The target was ribosomal RNA small subunit methyltransferase G from Betaproteobacteria: MNVRAVQRRRGGAPAARTTPRDEATPQALQAQAPQLAAGIAALGLALDAERQQALIDFLLLLAKWNRTYNLTALSAAEEMLTHHLLDALAVLPHLGVARRIIDVGSGAGVPAIPIAIARPDVQVVSVDTVDKKIAFQRQARIELKLHNLELQCARVETLRLAGADIVIARAFAELAEFVSVAGHLAAPGGALLAMKGTYPQQEIEALPPGWRLERSLRLSVPGLNAERHLIWLRKN

The starting design was an 80-residue minibinder: EETIEELEELIREIKVDLKFNFKSLRELEKRYEDLMNSDDPDEDEIEDVERKIKEVKEIIVKLQLILAKTKIELKRKKSQ

Predicted complex (target, then binder):
């Protein structure tokens, strides 16, 4: 017997009726392939069918693990397409000649894994402190054969790695903290690249001495009805 | 085509992920047993734990398949 009817007299359905059934099914994710192709074209990217399927396979694996491990709050196929694939792919035209990228606080591997799929010529290092997230990314590397992806389950500030041309982060920290904990990972002449929603005016104004805003760019991400900005930071 | 060293590293990586997922499976099975021994078990939680056990087992089976294929290929290359 469901106790919902009794509690409804007081205006409350039982909160326990929320369910995980909102997660993307394999069929729903595979059905996103035309929208992915359209988004790729709108971004001006030339990704062949194999790479496009690898991006869908990444989402399929993420959704599978997410049912048990809660790797991401996003559960709908359309949201996963826009927020985990197209958001990451929108960065690709702006990576220039970078050959080595470090993604700090990578979570479920975004943007690290989409970049590694789309640019097999670029070495990508993905860093996160959370064991289950790195375990997921390891299976993604295995299944998708991402030979250009290295994984680090560690605190960013403790890592000593070969310097990167770009150190990228999504939803990692405010800019001052980002440069403080991850700045040592950039090679000489390298940059830190923050993926932000709204333009982070106050964070830019609070940058510590020794770091400067080099460039900012408002992105247009296909299918995403929200602001996105890329923020490049360099050492003086 | 992978080298012997690359196949050996792949086997090690698969085993790390298997170990992680087997640990998760044991924890879920322990939770299931606790629920079955409870006086008034939550039916929604039982269903949730049963679903998670099924999903982790499917992840493990896929990793075991990849591991078996990789071991076969390694043996083939060592026989050349």
């Amino acid at each position: 017997m469901n106790v919902r009817a009794v509690q409804r007299r007081r205006g409350g359905a039982p909160a326990a009726r929320t369910t995980p059934r909102d997660e993307a099914t394999p069929q729903a994710l595979q059905a996103q392939a035309p929208q992915l192709a359209a988004g790729i074209a709108a971004l001006g990217l030339a990704l062949d069918a194999e790479r496009q399927q690898a991006l869908i396979d990444f989402l399929l694996l993420l959704a599978k693990w997410n049912r048990t491990y809660n790797l991401t709050a996003l559960s709908a196929a359309e949201e996963m397409l826009t927020h985990h694939l197209l958001d990451a792919l929108a960065v690709l035209p702006h990576l220039g000649v970078a050959r080595r990228i470090i993604d700090v606080g990578s979570g479920a591997g975004v943007p690290a894994i989409p970049i590694a799929i789309a640019r097999p010529d670029v070495q990508v290092v993905s860093v996160d402190t959370v064991d289950k997230k790195i375990a997921f990314q390891r299976q993604a590397r295995i299944e998708l054969k991402l030979h250009n992806l290295e994984l680090q389950c560690a605190r960013v500030e403790t890592l000593r790695l070969a310097g990167a041309d770009i150190v990228i982060a999504r939803a990692f920290a405010e800019l001052a903290e980002f440069v403080s904990v991850a700045g040592h990972l950039a090679a000489p002449g390298g940059a830190l690249l923050a993926m932000k929603g709204t333009y982070p005016q106050q964070e830019i104004e609070a940058l510590p001495p020794g770091w400067r805003l080099e460039r900012s760019l408002r992105l247009s991400v296909p299918g995403l009805n929200a602001e996105r900005h890329l923020i490049w930071l360099r050492k003086n | 085509e992978e080298t012997i060293e690359e196949l050996e590293e792949l086997i090690r990586e698969i085993k790390v992920d298997l170990k992680f997922n087997f640990k998760s499976l044991r924890e879920l099975e322990k939770r299931y047993e606790d629920l079955m021994n409870s006086d008034d078990p939550d039916e929604d939680e039982i269903e949730d734990v049963e679903r998670k056990i099924k999903e982790v087992k499917e992840i493990i089976v896929k990793l075991q398949l990849i591991l078996a294929k990789t071991k076969i290929e390694l043996k083939r290359k060592k026989s050349q």

The site spanned two helical stretches of the target, Lys64 to Tyr69 and Asp131 to Glu143, which mixed charged side chains with the nonpolar surfaces of Trp65, Tyr69, Ala135 and Ile142. The binder laid two helices against them. All structures and outcomes described here were computed, and binding was never measured.

K52S was predicted to be severely damaging. The binder's Lys52 had rested against the target's Thr68, and with serine the complex could not be modelled with confidence. Lysine's long aliphatic stem may have supplied packing that serine could not reach. The starting design remained the incumbent.

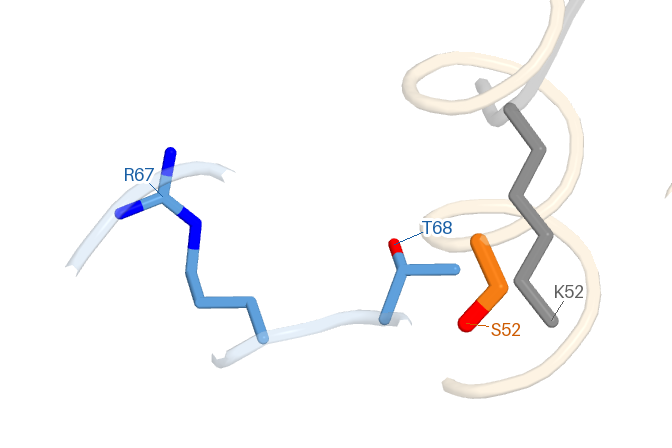
K52S near the target's Arg67 and Thr68, with the old side chain gray, the new one orange and target residues blue. Only one of the repeated predictions is pictured each time, with dashes for its possible hydrogen bonds; some don't hold up in repeat predictions, and the text doesn't count them.

F20M ranked far worse. The binder's Phe20 had lain against the target's Trp65, Tyr69, Asp131, Lys132 and Ala135. Methionine lost Asp131 and Ala135, and the binder shifted, giving up hydrogen bonds to the backbone of the target's Gln139 and Arg67 and a salt bridge to Glu143. A broad, rigid ring probably seated the binder better than a flexible chain.

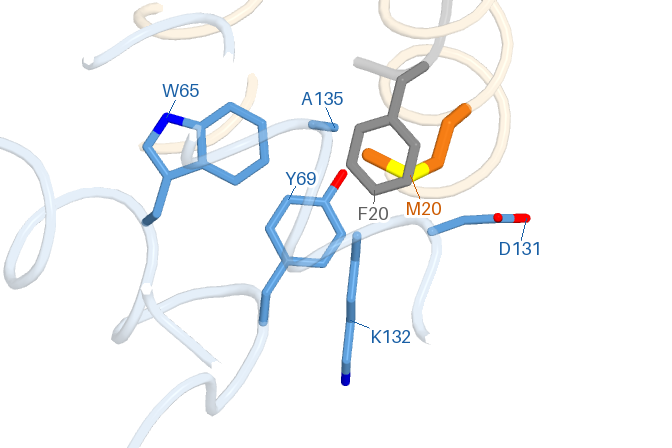
F20M with the target's Trp65, Tyr69, Asp131, Lys132 and Ala135.

K62I was predicted to impair binding. The binder's Lys62 had both packed against the target's Glu143 and formed a salt bridge with it, whereas isoleucine only grazed Lys64, Gln139 and Glu143. The position appeared to need reach and a positive charge.

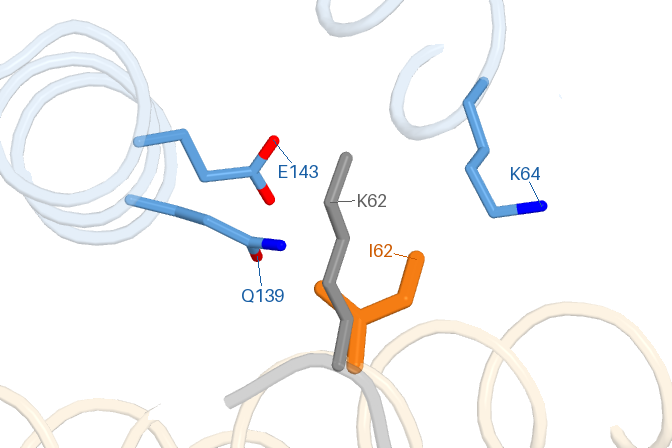
K62I with the target's Lys64, Gln139 and Glu143.

E13D/P41S outperformed the starting design in silico and became the incumbent. In a shifted pose, the binder's shorter Asp13 kept the salt bridge to the target's Arg141 and the packing against Arg138, and added contact with Ile142. Ser41, in the binder's loop, only brushed the target's Arg4. The closer fit at position 13 was a plausible cause, but neither swap was tested alone.

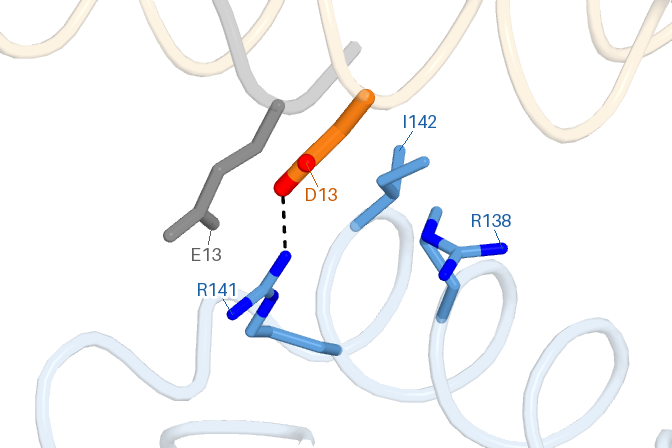
E13D with the target's Arg138, Arg141 and Ile142.

V16M was predicted to improve binding and was carried forward. Both valine and methionine at this binder position leaned on the target's Arg138, although the pose moved. The longer nonpolar side chain may have covered the arginine's stem more fully.

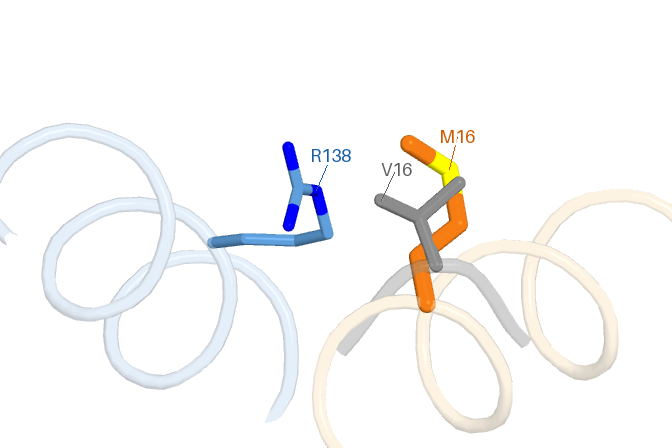
V16M beside the target's Arg138.

K52H/V56Y ranked far below the incumbent. The binder's Lys52 and Val56 had both contacted the target's Thr68, and the variant had no reliable binding pose. Two rings may have crowded the threonine, although K52S had shown that losing the lysine could be costly by itself.

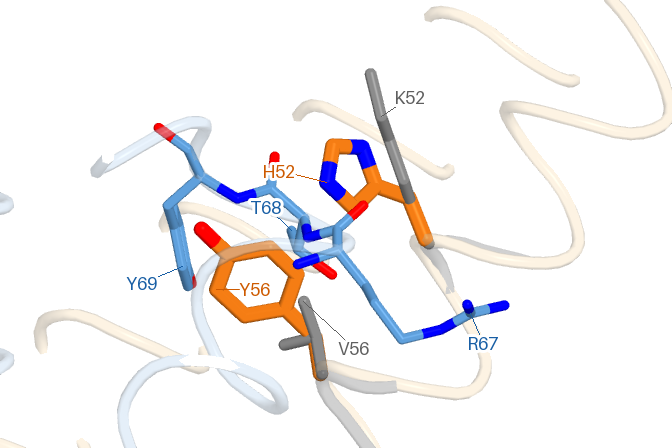
K52H/V56Y laid onto the earlier design's pose, with the target's Arg67, Thr68 and Tyr69.

E55W was predicted to be tolerated, leaving the incumbent in place. The binder's Glu55 had formed salt bridges with the target's Lys64 and Arg67, while tryptophan kept only packing against Arg67. As the pose shifted, the binder's Arg51 lost its hydrogen bond to the Arg67 backbone and Glu58 its bridge to Lys64. These polar links may have contributed little, or the large ring may have compensated.

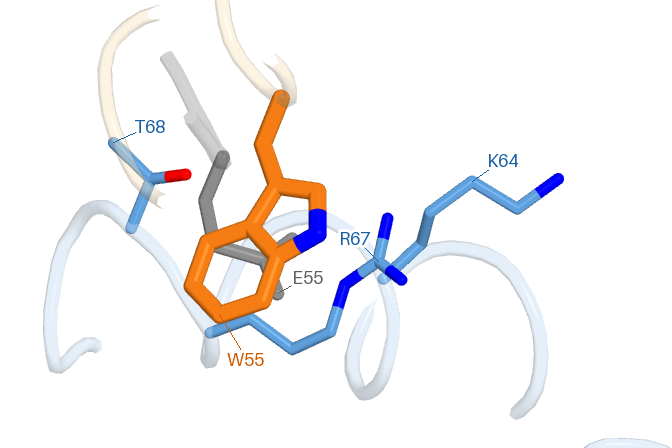
E55W with the target's Lys64, Arg67 and Thr68.

I14R/E43T underperformed badly in silico, and no dependable pose emerged. The binder's Ile14 had sat against the target's Ile142, while Glu43 had no stable partner on the target. The likelier cause was therefore the arginine, which put a long, charged side chain into a hydrophobic contact near the target's own Arg138 and Arg141.

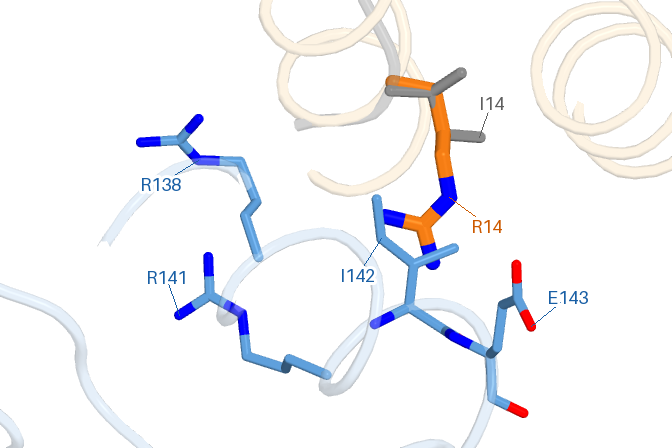
I14R laid onto the earlier design's pose, with the target's Arg138, Arg141, Ile142 and Glu143.

E29M/D40S ranked level with the incumbent and was not retained. Neither binder position engaged the target consistently before or after the swaps, which probably explained the indifference.

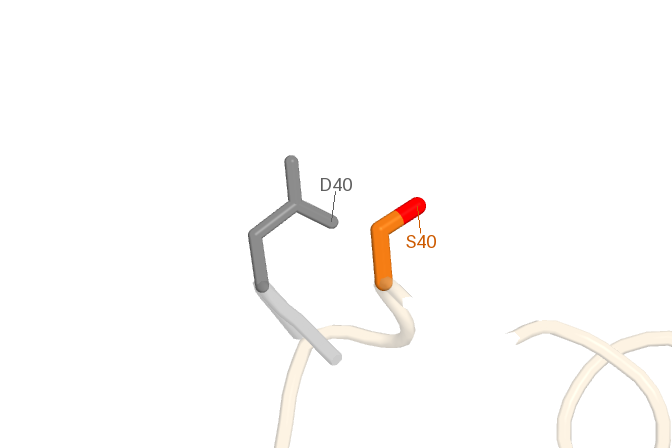
D40S, with no target residue close enough to be drawn.

M16Q/E47V ranked worse. The binder's Gln16 still lay against the target's Arg138 and added a hydrogen bond to it in a shifted pose, while position 47 stayed clear of the target. Nonpolar cover may have suited this arginine better than an amide, though an effect of Val47 on the binder's helix could not be excluded.

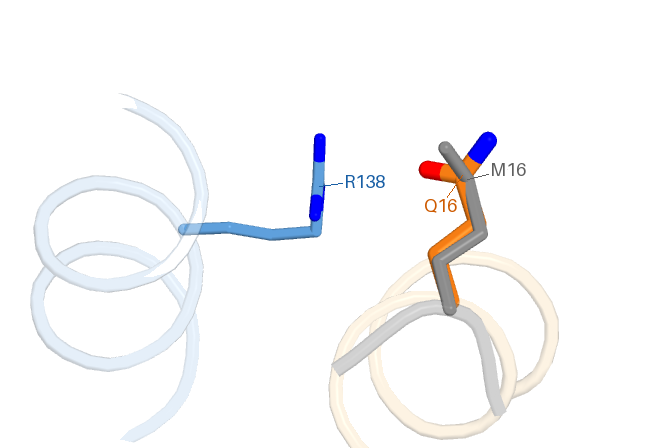
M16Q beside the target's Arg138.

D17N/L63N was predicted to be advantageous and became the new incumbent. The binder's Asp17 had made a salt bridge to the target's Arg138 and a hydrogen bond to the Gln139 backbone. Asn17 instead hydrogen-bonded to Arg138, Gln139 and the Ala135 backbone, and also reached Ile142. The binder's Asn63 replaced leucine's packing against Gln139 with a hydrogen bond. Amides both donate and accept hydrogen bonds, which may have suited this polar patch.

The pose also moved. The binder's Glu2 gained a salt bridge to the target's Lys145 and its Glu6 met His147, while its Asn21 and Ile59 lost packing against Trp65 and Lys64, respectively.

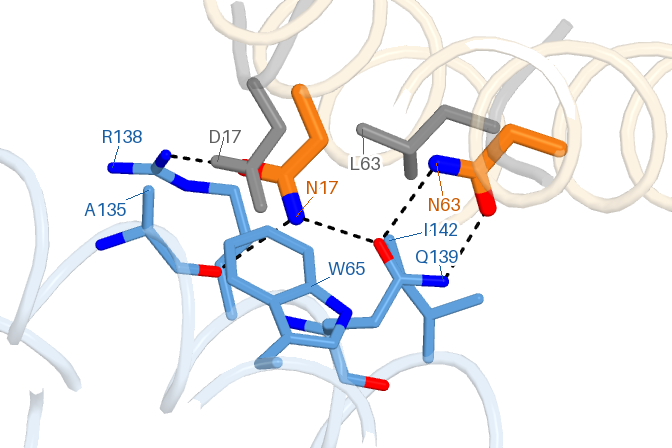
D17N/L63N with the target's Trp65, Ala135, Arg138, Gln139 and Ile142.

D39A/D40E made no appreciable difference to the ranking and was set aside. The pose shifted, but these binder loop positions, previously without lasting target contacts, came only into glancing contact with the target's Arg9.

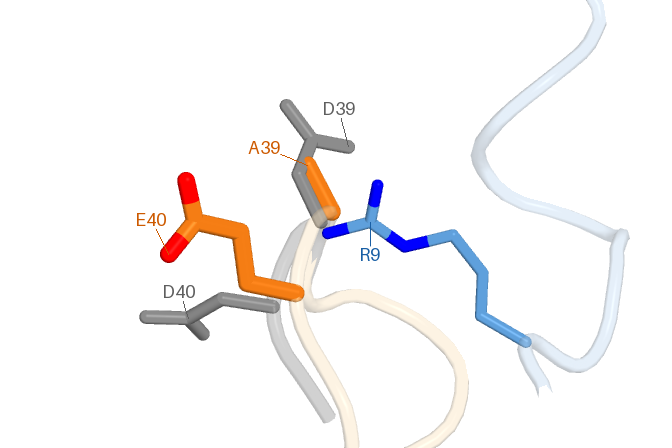
D39A/D40E near the target's Arg9, with the old binder laid onto the new pose.

E9W/I14V was predicted to be tolerated, without displacing the incumbent. The binder's Trp9, like the glutamate before it, merely skimmed the target's Arg141, and Val14 preserved the packing against Ile142. Set beside I14R/E43T, this suggested that nonpolar character mattered more than exact size at position 14.

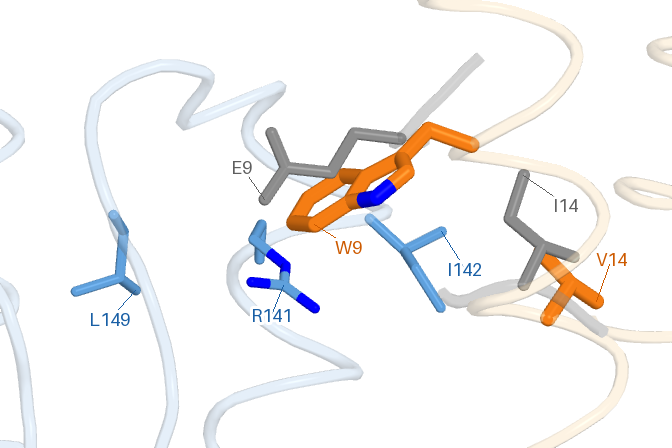
E9W/I14V with the target's Arg141, Ile142 and Leu149.

L10T/N17D ranked about equal to the incumbent, which was kept. The binder's Leu10 had packed against the target's Ile142, whereas threonine made only marginal contact with it and His147. Asp17 recovered its salt bridge to Arg138 and its bond to the Gln139 backbone. This hinted that the earlier gain owed more to Asn63 than to Asn17, although the accompanying L10T left the question open.

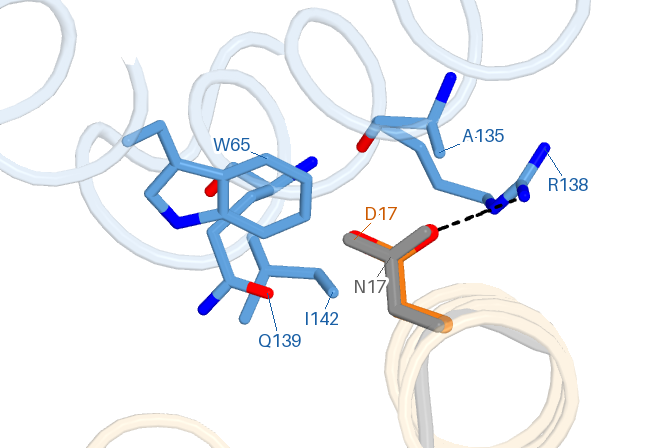
N17D with the target's Trp65, Ala135, Arg138, Gln139 and Ile142.

E55N/E58K was predicted to be neutral and was not adopted. Both binder glutamates lost their salt bridges to the target's Lys64, and position 55 also lost its bridge to Arg67. The binder's Lys62 came near the like-charged Lys64, while its Arg51 lost both a hydrogen bond to Arg67 and a potentially repulsive approach to it. Together with E55W, this suggested that these salt bridges were dispensable.

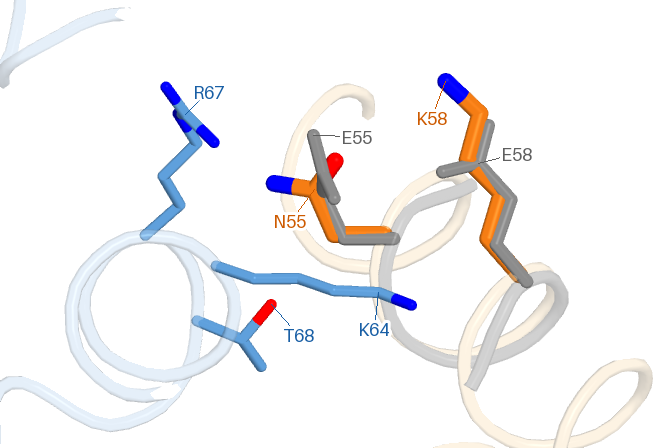
E55N/E58K with the target's Lys64, Arg67 and Thr68.

The best design overall carried E13D/V16M/D17N/P41S/L63N. It ranked far better than the start and had a confidently predicted interface: EETIEELEELIRDIKMNLKFNFKSLRELEKRYEDLMNSDDSDEDEIEDVERKIKEVKEIIVKNQLILAKTKIELKRKKSQ

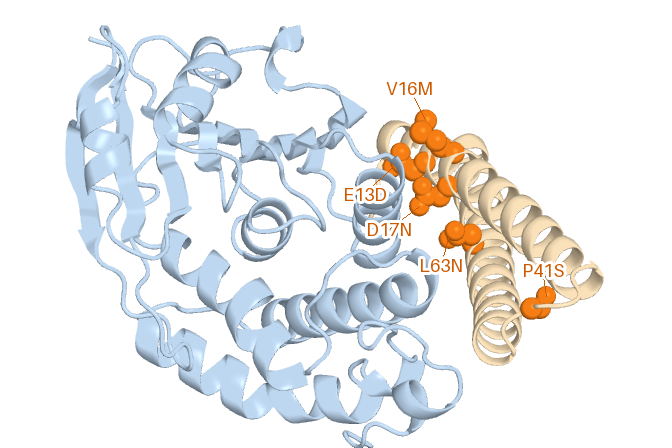
The final complex, with the target pale blue, the binder pale orange and the side chains that differ from the start as orange spheres.

Against this target, the predictions favored an aromatic ring at binder position 20, lodged by the target's Trp65, Tyr69 and Ala135, and lysines at 52 and 62, facing Thr68 and Glu143. Single swaps supported each of these, as they did methionine over valine at 16, against Arg138. Paired swaps pointed less firmly to a branched nonpolar residue at 14 against the target's Ile142, a short acid at 13 by Arg141, and an amide at 63 bonded to Gln139, with either asparagine or aspartate at 17.

The predictions argued against replacing the ring at binder position 20 with a flexible chain or shortening either lysine and, more tentatively, against a charge at 14, a polar residue at 16 or rings at 52 and 56 together. The binder's acids at 55 and 58, and its positions 9, 29, 39 and 40, accepted the changes tried with little predicted gain or loss.